The most distinctive residue of this site is a lysine at the start of a helix, which the starting antibody surrounds with hydrophobic heavy-chain residues and acidic light-chain residues. The target is a winged helix-turn-helix domain-containing protein from an unclassified Streptomyces, and the binder is an antibody Fv. All structures and binding effects here are predicted by a model, not observed in experiments.

Target sequence: MRSEAGPGASPVLAKNTLLTLERLQEASLGLTLEQLCEAVGWTPRTVTRHLKKLADSGLAEQAENGCWLASATAAAPVR

Starting design: VH: EVQLVQSGAEVKKPGESLKISCKGSGYSLTLYWIGWVRQMPGKGLEWMGIISLSLSVTRYSPSFQGQVTISADKSISTAYLQWSSLKASDTAMYYCARLLLPIRRDELSGYWGQGTLVTVSS VL: QSVLTQPPSVSGAPGQRVTISCTGSSSNIGAGYNVHWYQQLPGTAPKLLIYGYNKRASGVPDRFSGSKSGTSASLAITGLQSEDEADYYCQSDDDSLPNEVFGGGTKLTVL

Folding the sequences together gives this model.
Amino acid sequence: MRSEAGPGASPVLAKNTLLTLERLQEASLGLTLEQLCEAVGWTPRTVTRHLKKLADSGLAEQAENGCWLASATAAAPVR
Amino acid sequence: EVQLVQSGAEVKKPGESLKISCKGSGYSLTLYWIGWVRQMPGKGLEWMGIISLSLSVTRYSPSFQGQVTISADKSISTAYLQWSSLKASDTAMYYCARLLLPIRRDELSGYWGQGTLVTVSS
Amino acid sequence: QSVLTQPPSVSGAPGQRVTISCTGSSSNIGAGYNVHWYQQLPGTAPKLLIYGYNKRASGVPDRFSGSKSGTSASLAITGLQSEDEADYYCQSDDDSLPNEVFGGGTKLTVL
């Protein structure tokens, strides 16, 4: 009865998206978009694209205060 | 002083296995993404794949997916490149390299290992 | 075939200026990713020359400079010297690939 979460939806995350995740994982209190852009050195447009991919993969979420966090449901990263 | 130190040159026959190493000297690989680069005789540089020890993630260039295994041992700050069955076309120079991260770093040396020459011939 | 295209060779006389192009697309250089340049002297490992598209690595003379425009990057070498004879590679990221990508390389000959 339990369906697989998102059958056929297992995208391989690019290295730069994983670098954004790594920065979120190092920041236990979360980061604003501005702080994350400063940490990775990319534009808000680029980092927002990474965050969407991470959120769609269940690896990142945005807290009520607007900060981004790596998801506490730490399954192994997609391949 | 700070550098990536690779294992020595190898002379092998087709069909043999091989595992070569890249060890951080003066720093720990767990802080970095490390990649392997092939240079065939007279040819350019090709990324084979990369590994992050902190995320436990490996990524392969499409041409190398399924052809080699990239791994690491965190406890000794060492990355590995491995073939299960060498071919003559694997004859090349192999470099390990530390990826340039977007974050500013105080250390600007030791980005490339010295290279490991692998010769595969009958 | 690399997604970053470099001319296979360039040449110049001592004292002259040469440029080496690195032509990409909207998925790499045009996406705002950095461009790095490496120098490989014969028989040696590559050495970082330029990072972040225009910053010189430690010990690199100021006659080496980098620039980026649109989907392309350029390495310029002024006051060309015989010791500059080497292979030069650009490197960037491409979101369609799982890792970094090198340009095909350019052999610089000093006449």

Numbering is sequential along each chain. Binder residues are marked heavy or light, and all others belong to the target. The central lysine is Lys15, which lies against heavy Trp33 and Ile50 and forms salt bridges with light Asp93 and Glu100.

## Mutant 1: light 95

Changing light aspartate 95 to tryptophan ranks lower than the start. In CDR-L3, the aspartate forms a salt bridge with target Arg49, which a neutral indole cannot replace. That is a likely cause, although the mutant has no reliable pose to inspect.

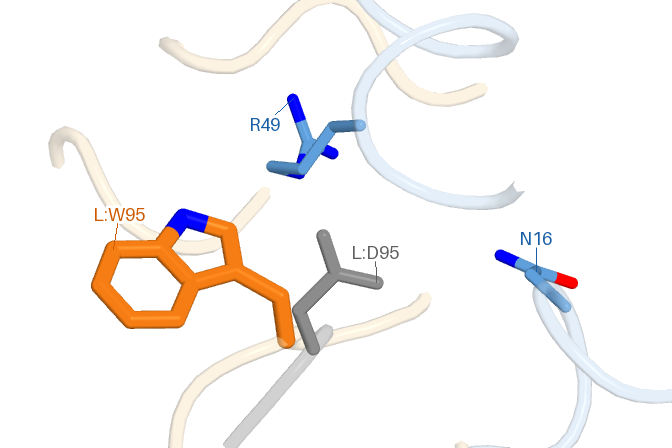
Light aspartate 95 (gray) to tryptophan (orange) is overlaid on the earlier pose beside target Asn16 and Arg49 (blue). Only one of the repeated predictions is pictured each time, with dashes for its possible hydrogen bonds; a bond that most other predictions lack is treated as absent in the text.

## Mutant 2: heavy 55

With heavy leucine 55 changed to phenylalanine, the modelled interaction gets stronger. The CDR-H2 leucine rests against target Leu18 and Glu22. The ring keeps those contacts and also reaches Leu21 and Val78, probably covering more nonpolar surface. This becomes the working design.

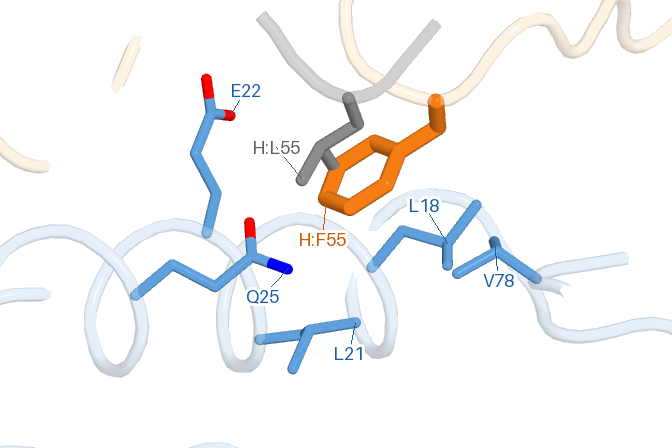
Heavy leucine 55 to phenylalanine is shown with target Leu18, Leu21, Glu22 and Val78.

## Mutant 3: heavy 33 and light 31

Heavy tryptophan 33 to histidine, together with light alanine 31 to glutamine, ranks far lower. The tryptophan covers target Lys15, Leu18 and Leu19, while the alanine's backbone hydrogen-bonds to Thr43 and Thr46. A smaller, more polar ring may cover too little, or glutamine may crowd the threonines; the mutant's placement is uncertain and the effects cannot be separated.

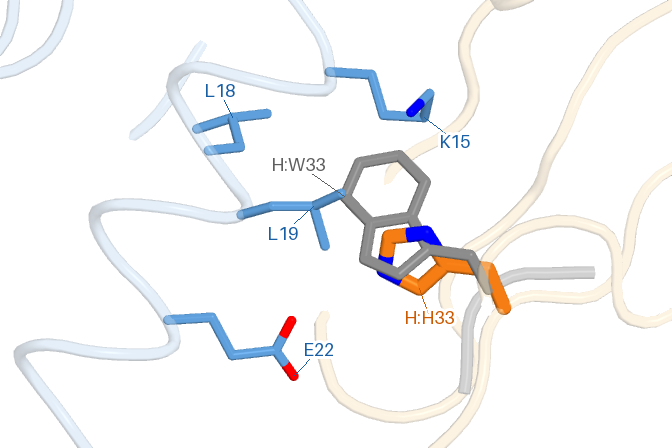
Heavy tryptophan 33 to histidine is overlaid on the earlier pose near target Lys15, Leu18, Leu19 and Glu22.

## Mutant 4: heavy 55 and light 98

Heavy phenylalanine 55 to aspartate and light proline 98 to aspartate together rank higher, and both enter the working design. Heavy Asp55 trades the ring's packing for a salt bridge with target Arg79, though it sits near the like charge of Glu22. Where the proline only grazes Lys15, light Asp98 lies against Ala14 and Lys15 and hydrogen-bonds to the lysine's backbone.

The pose also shifts: heavy Leu99 moves from target Lys15 to Leu19, and light Asn34 gains a hydrogen bond to the Gly41 backbone. Neither change can take sole credit.

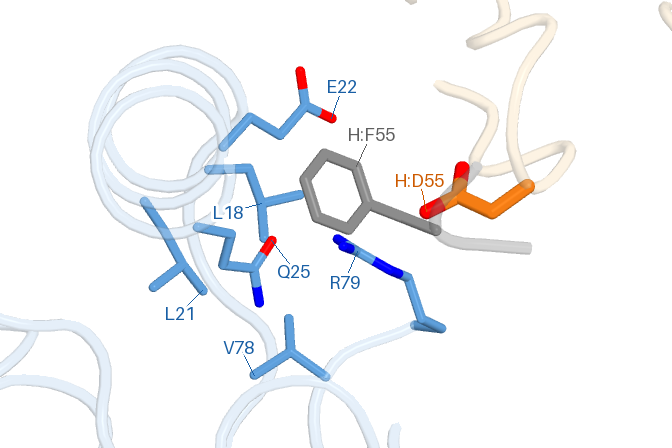
Heavy phenylalanine 55 to aspartate is shown with target Leu18, Glu22, Val78 and Arg79.

## Mutant 5: heavy 103 and light 33

When heavy isoleucine 103 to valine is paired with light tyrosine 33 to threonine, the modelled interaction gets much weaker. The isoleucine touches target Gly41. The CDR-L1 tyrosine nests among Asn16, Trp42, Thr46 and His50, hydrogen-bonding to Asn16, Arg49 and His50. Both replacements are shorter, but no dependable structure shows which contacts survive.

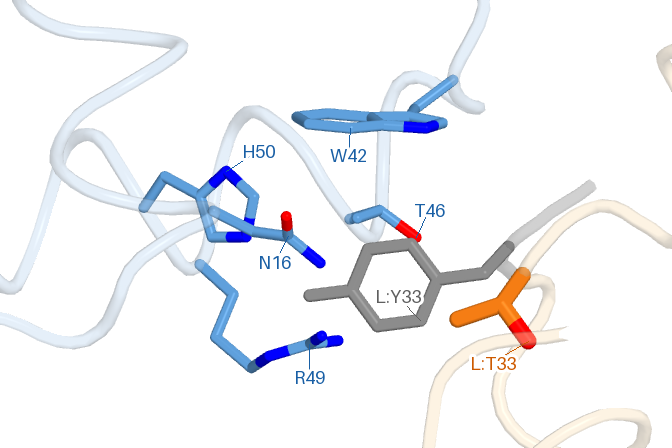
Light tyrosine 33 to threonine is overlaid on the earlier pose among target Asn16, Trp42, Thr46, Arg49 and His50.

## Mutant 6: light 33

On its own, light tyrosine 33 to threonine also ranks far below the working design, so a large loss does not require the heavy valine. The pose is again unresolved. Threonine keeps a hydroxyl, but presumably the ring is needed to meet target Trp42 and carry that hydroxyl out to its partners.

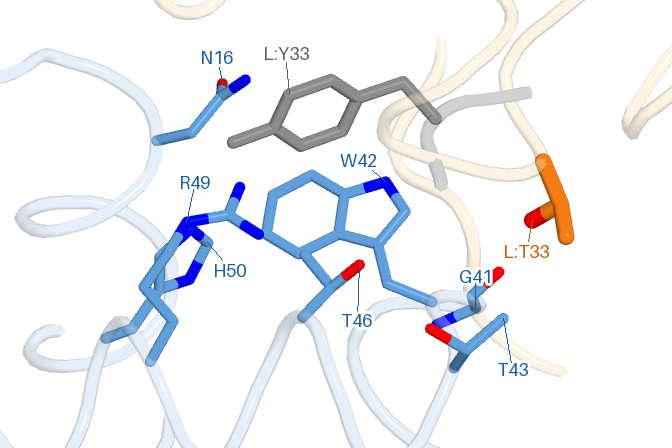
Light tyrosine 33 to threonine appears on the earlier pose with target Asn16, Gly41, Trp42, Arg49 and His50.

## Mutant 7: light 32 and 33

Combining light glycine 32 to aspartate with light tyrosine 33 to histidine greatly weakens the modelled interaction, leaving no trustworthy pose. The glycine skims target Trp42, Thr43 and Thr46, where a charged side chain may fit poorly. Histidine is aromatic but lacks the tyrosine's reach, so either change could be responsible.

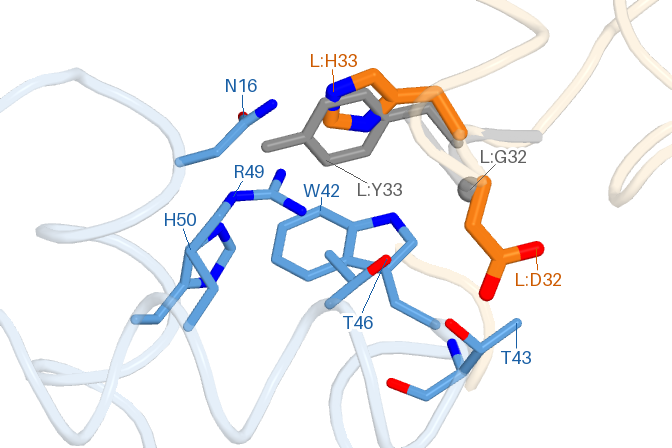
Light glycine 32 to aspartate and tyrosine 33 to histidine are overlaid on the earlier pose near target Trp42, Thr43, Thr46 and His50.

## Mutant 8: light 98

Light aspartate 98 to lysine ranks far lower. The aspartate accepts a hydrogen bond from the backbone of target Lys15. A lysine side chain cannot do that, and it would bring positive charge toward Lys15. The new geometry is uncertain, but the result suggests that this part of CDR-L3 suits an acid.

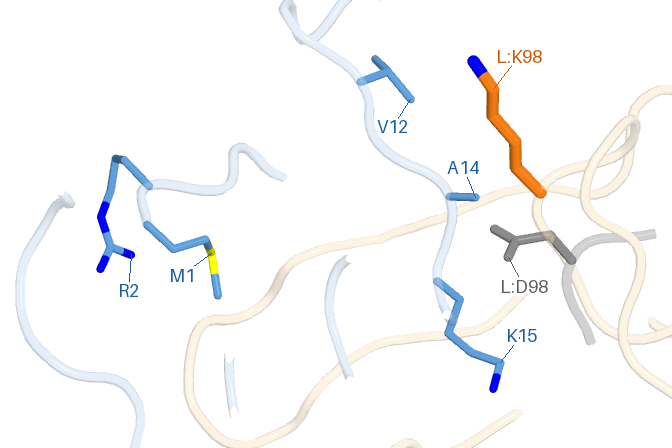
Light aspartate 98 to lysine is shown with target Arg2, Val12, Ala14 and Lys15.

## Mutant 9: light 32

Changing light glycine 32 to threonine makes the modelled interaction weaker. Glycine hardly meets the target, whereas threonine contacts Trp42 and hydrogen-bonds to the Gly41 backbone, and its neighbours gain backbone hydrogen bonds too. However, light Tyr33 loses its packing against target Asn16 and Thr46. The added contacts seem not to repay disturbing that tyrosine.

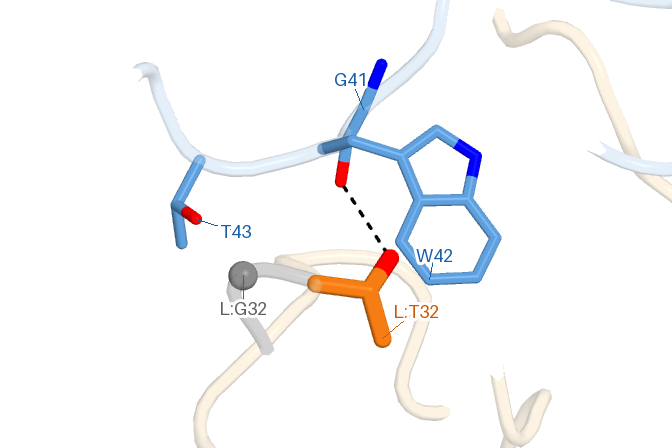
Light glycine 32 to threonine is shown near target Gly41, Trp42 and Thr43, with the old binder laid onto the new pose.

## Mutant 10: heavy 55 and light 93

The pairing of heavy aspartate 55 to glutamate and light aspartate 93 to histidine ranks far lower and cannot be placed with confidence. The heavy change lengthens an acid lying near target Glu22 and Arg79. The light change removes an acid that touches Asn16 and forms a salt bridge with Lys15. Losing that charge is the likelier cause, though it is not tested alone.

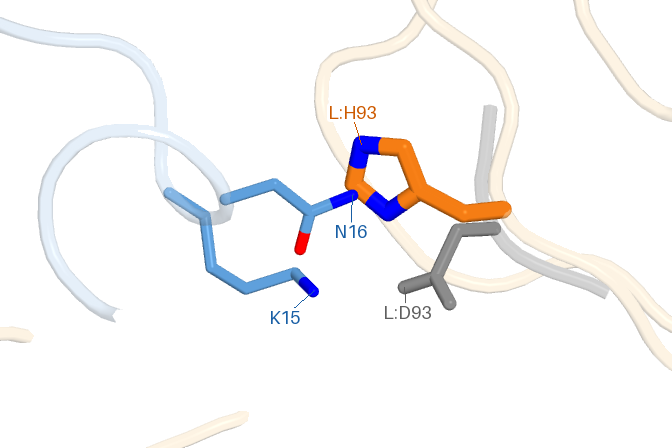
Light aspartate 93 to histidine is overlaid on the earlier pose beside target Lys15 and Asn16.

## Mutant 11: heavy 101

With heavy leucine 101 changed to tryptophan, the modelled interaction becomes far weaker. The CDR-H3 leucine sits against target Val40. The indole may be too bulky for that space, although there is no reliable pose to confirm a clash.

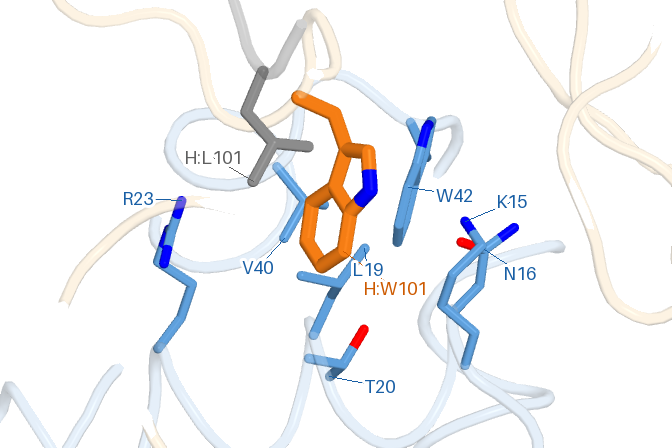
Heavy leucine 101 to tryptophan appears on the earlier pose among target Leu19, Arg23, Val40 and Trp42.

## Mutant 12: heavy 33 and 50

Heavy tryptophan 33 to glutamine plus heavy isoleucine 50 to glutamate ranks far lower, with no settled pose. Both original residues press against target Lys15, and the tryptophan also covers Leu18 and Leu19 and hydrogen-bonds to Glu22. Glutamate might seem a natural partner for lysine, but the pair's result suggests that the lysine's hydrocarbon stem and the nearby leucines favor nonpolar cover.

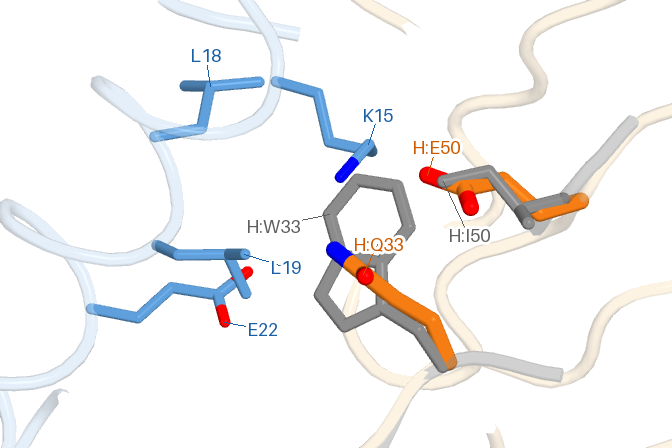
Heavy tryptophan 33 to glutamine and isoleucine 50 to glutamate are overlaid on the earlier pose near target Lys15, Leu18, Leu19 and Glu22.

## Mutant 13: heavy 31

Changing heavy leucine 31 to phenylalanine makes the modelled interaction much stronger, and the working design takes it on. The CDR-H1 leucine scarcely reaches target Glu26, while the ring lies along Glu22, Gln25 and Glu26. These polar residues have methylene groups that plausibly offer a shelf for a flat ring. Elsewhere, heavy Asp55 is no longer close to the like charge of target Glu22, which may also help.

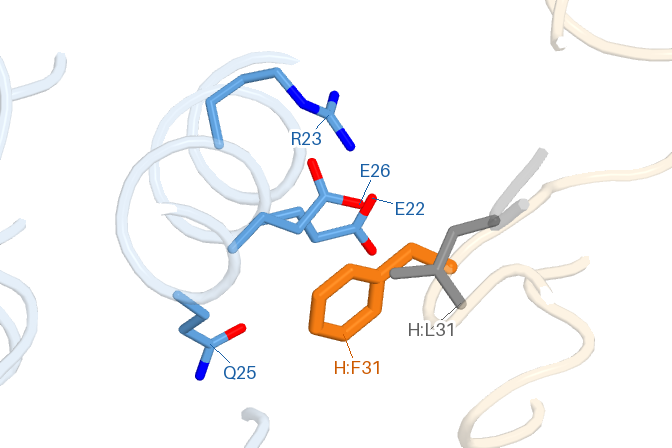
Heavy leucine 31 to phenylalanine is shown with target Glu22, Arg23, Gln25 and Glu26.

## Mutant 14: heavy 31

Heavy phenylalanine 31 to isoleucine ranks lower. Contact with target Glu22 and Gln25 disappears, and isoleucine only brushes Glu26, as leucine does. Both comparisons suggest that the ring's reach and shape matter more than hydrophobicity alone.

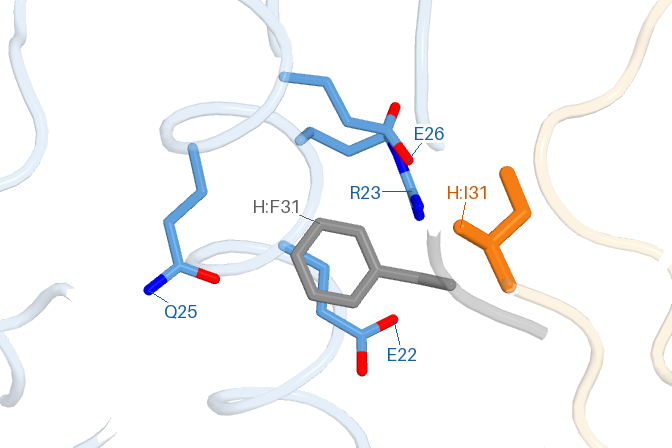
Heavy phenylalanine 31 to isoleucine is shown with target Glu22, Arg23, Gln25 and Glu26.

## Mutant 15: heavy 55 and light 34

Together, heavy aspartate 55 to leucine and light asparagine 34 to tyrosine leave the modelled interaction far weaker. The aspartate now only grazes target Pro77 and Arg79, while leucine settles against Leu18, Glu22 and Val78. The tyrosine keeps the asparagine's contact with Gly41, but hydrogen-bonds to the backbone of Gly41 instead of Val40.

Heavy Ser52 and Ser54 gain hydrogen bonds to target Glu22, yet light Tyr33 loses its bond to His50 and light Asp93 its contact with Asn16. These mixed contacts do not readily explain so large a drop.

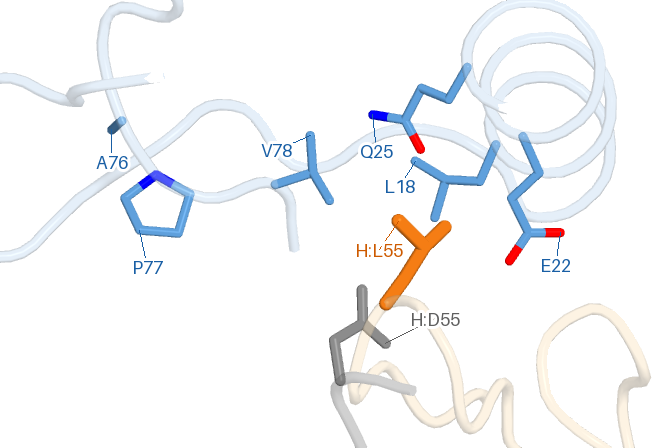
Heavy aspartate 55 to leucine is shown with target Leu18, Glu22, Pro77 and Val78.

## What the target wants

The best design overall is mutant 13, which ranks far higher than the start and has a moderately confident predicted interface. Relative to the start, it carries heavy leucine 31 to phenylalanine, heavy leucine 55 to aspartate and light proline 98 to aspartate.

Final design: VH: EVQLVQSGAEVKKPGESLKISCKGSGYSLTFYWIGWVRQMPGKGLEWMGIISLSDSVTRYSPSFQGQVTISADKSISTAYLQWSSLKASDTAMYYCARLLLPIRRDELSGYWGQGTLVTVSS VL: QSVLTQPPSVSGAPGQRVTISCTGSSSNIGAGYNVHWYQQLPGTAPKLLIYGYNKRASGVPDRFSGSKSGTSASLAITGLQSEDEADYYCQSDDDSLDNEVFGGGTKLTVL

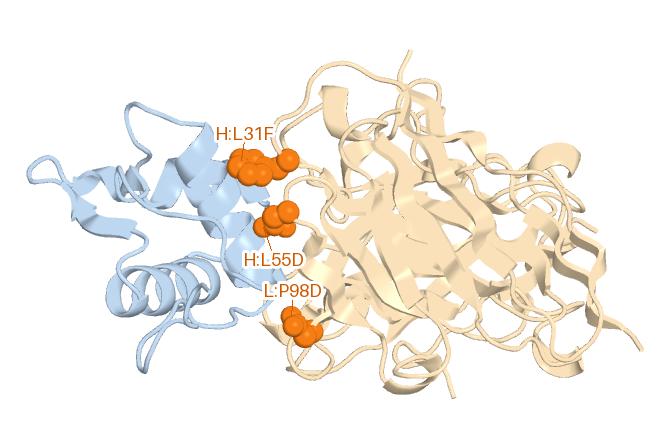
The final complex shows the target in pale blue, the binder in pale orange and the side chains that differ from the start as orange spheres.

The predictions favor meeting each part of target Lys15: nonpolar cover from heavy Trp33 and Ile50, salt bridges from light Asp93 and Glu100, and an acceptor for its backbone at light Asp98. They also favor an aromatic ring at heavy 31 along the target's Glu22 to Glu26 stretch, a tyrosine at light 33 reaching Trp42, Arg49 and His50, and an acid at light 95 facing Arg49. Heavy 55 is less settled, since phenylalanine outranks leucine and aspartate is only compared alongside other changes.

The predictions disfavor shortening light Tyr33, putting a positive charge at light 98, or placing tryptophan at light 95 or heavy 101. At light 32 they prefer glycine, apparently because it leaves the neighbouring tyrosine well seated.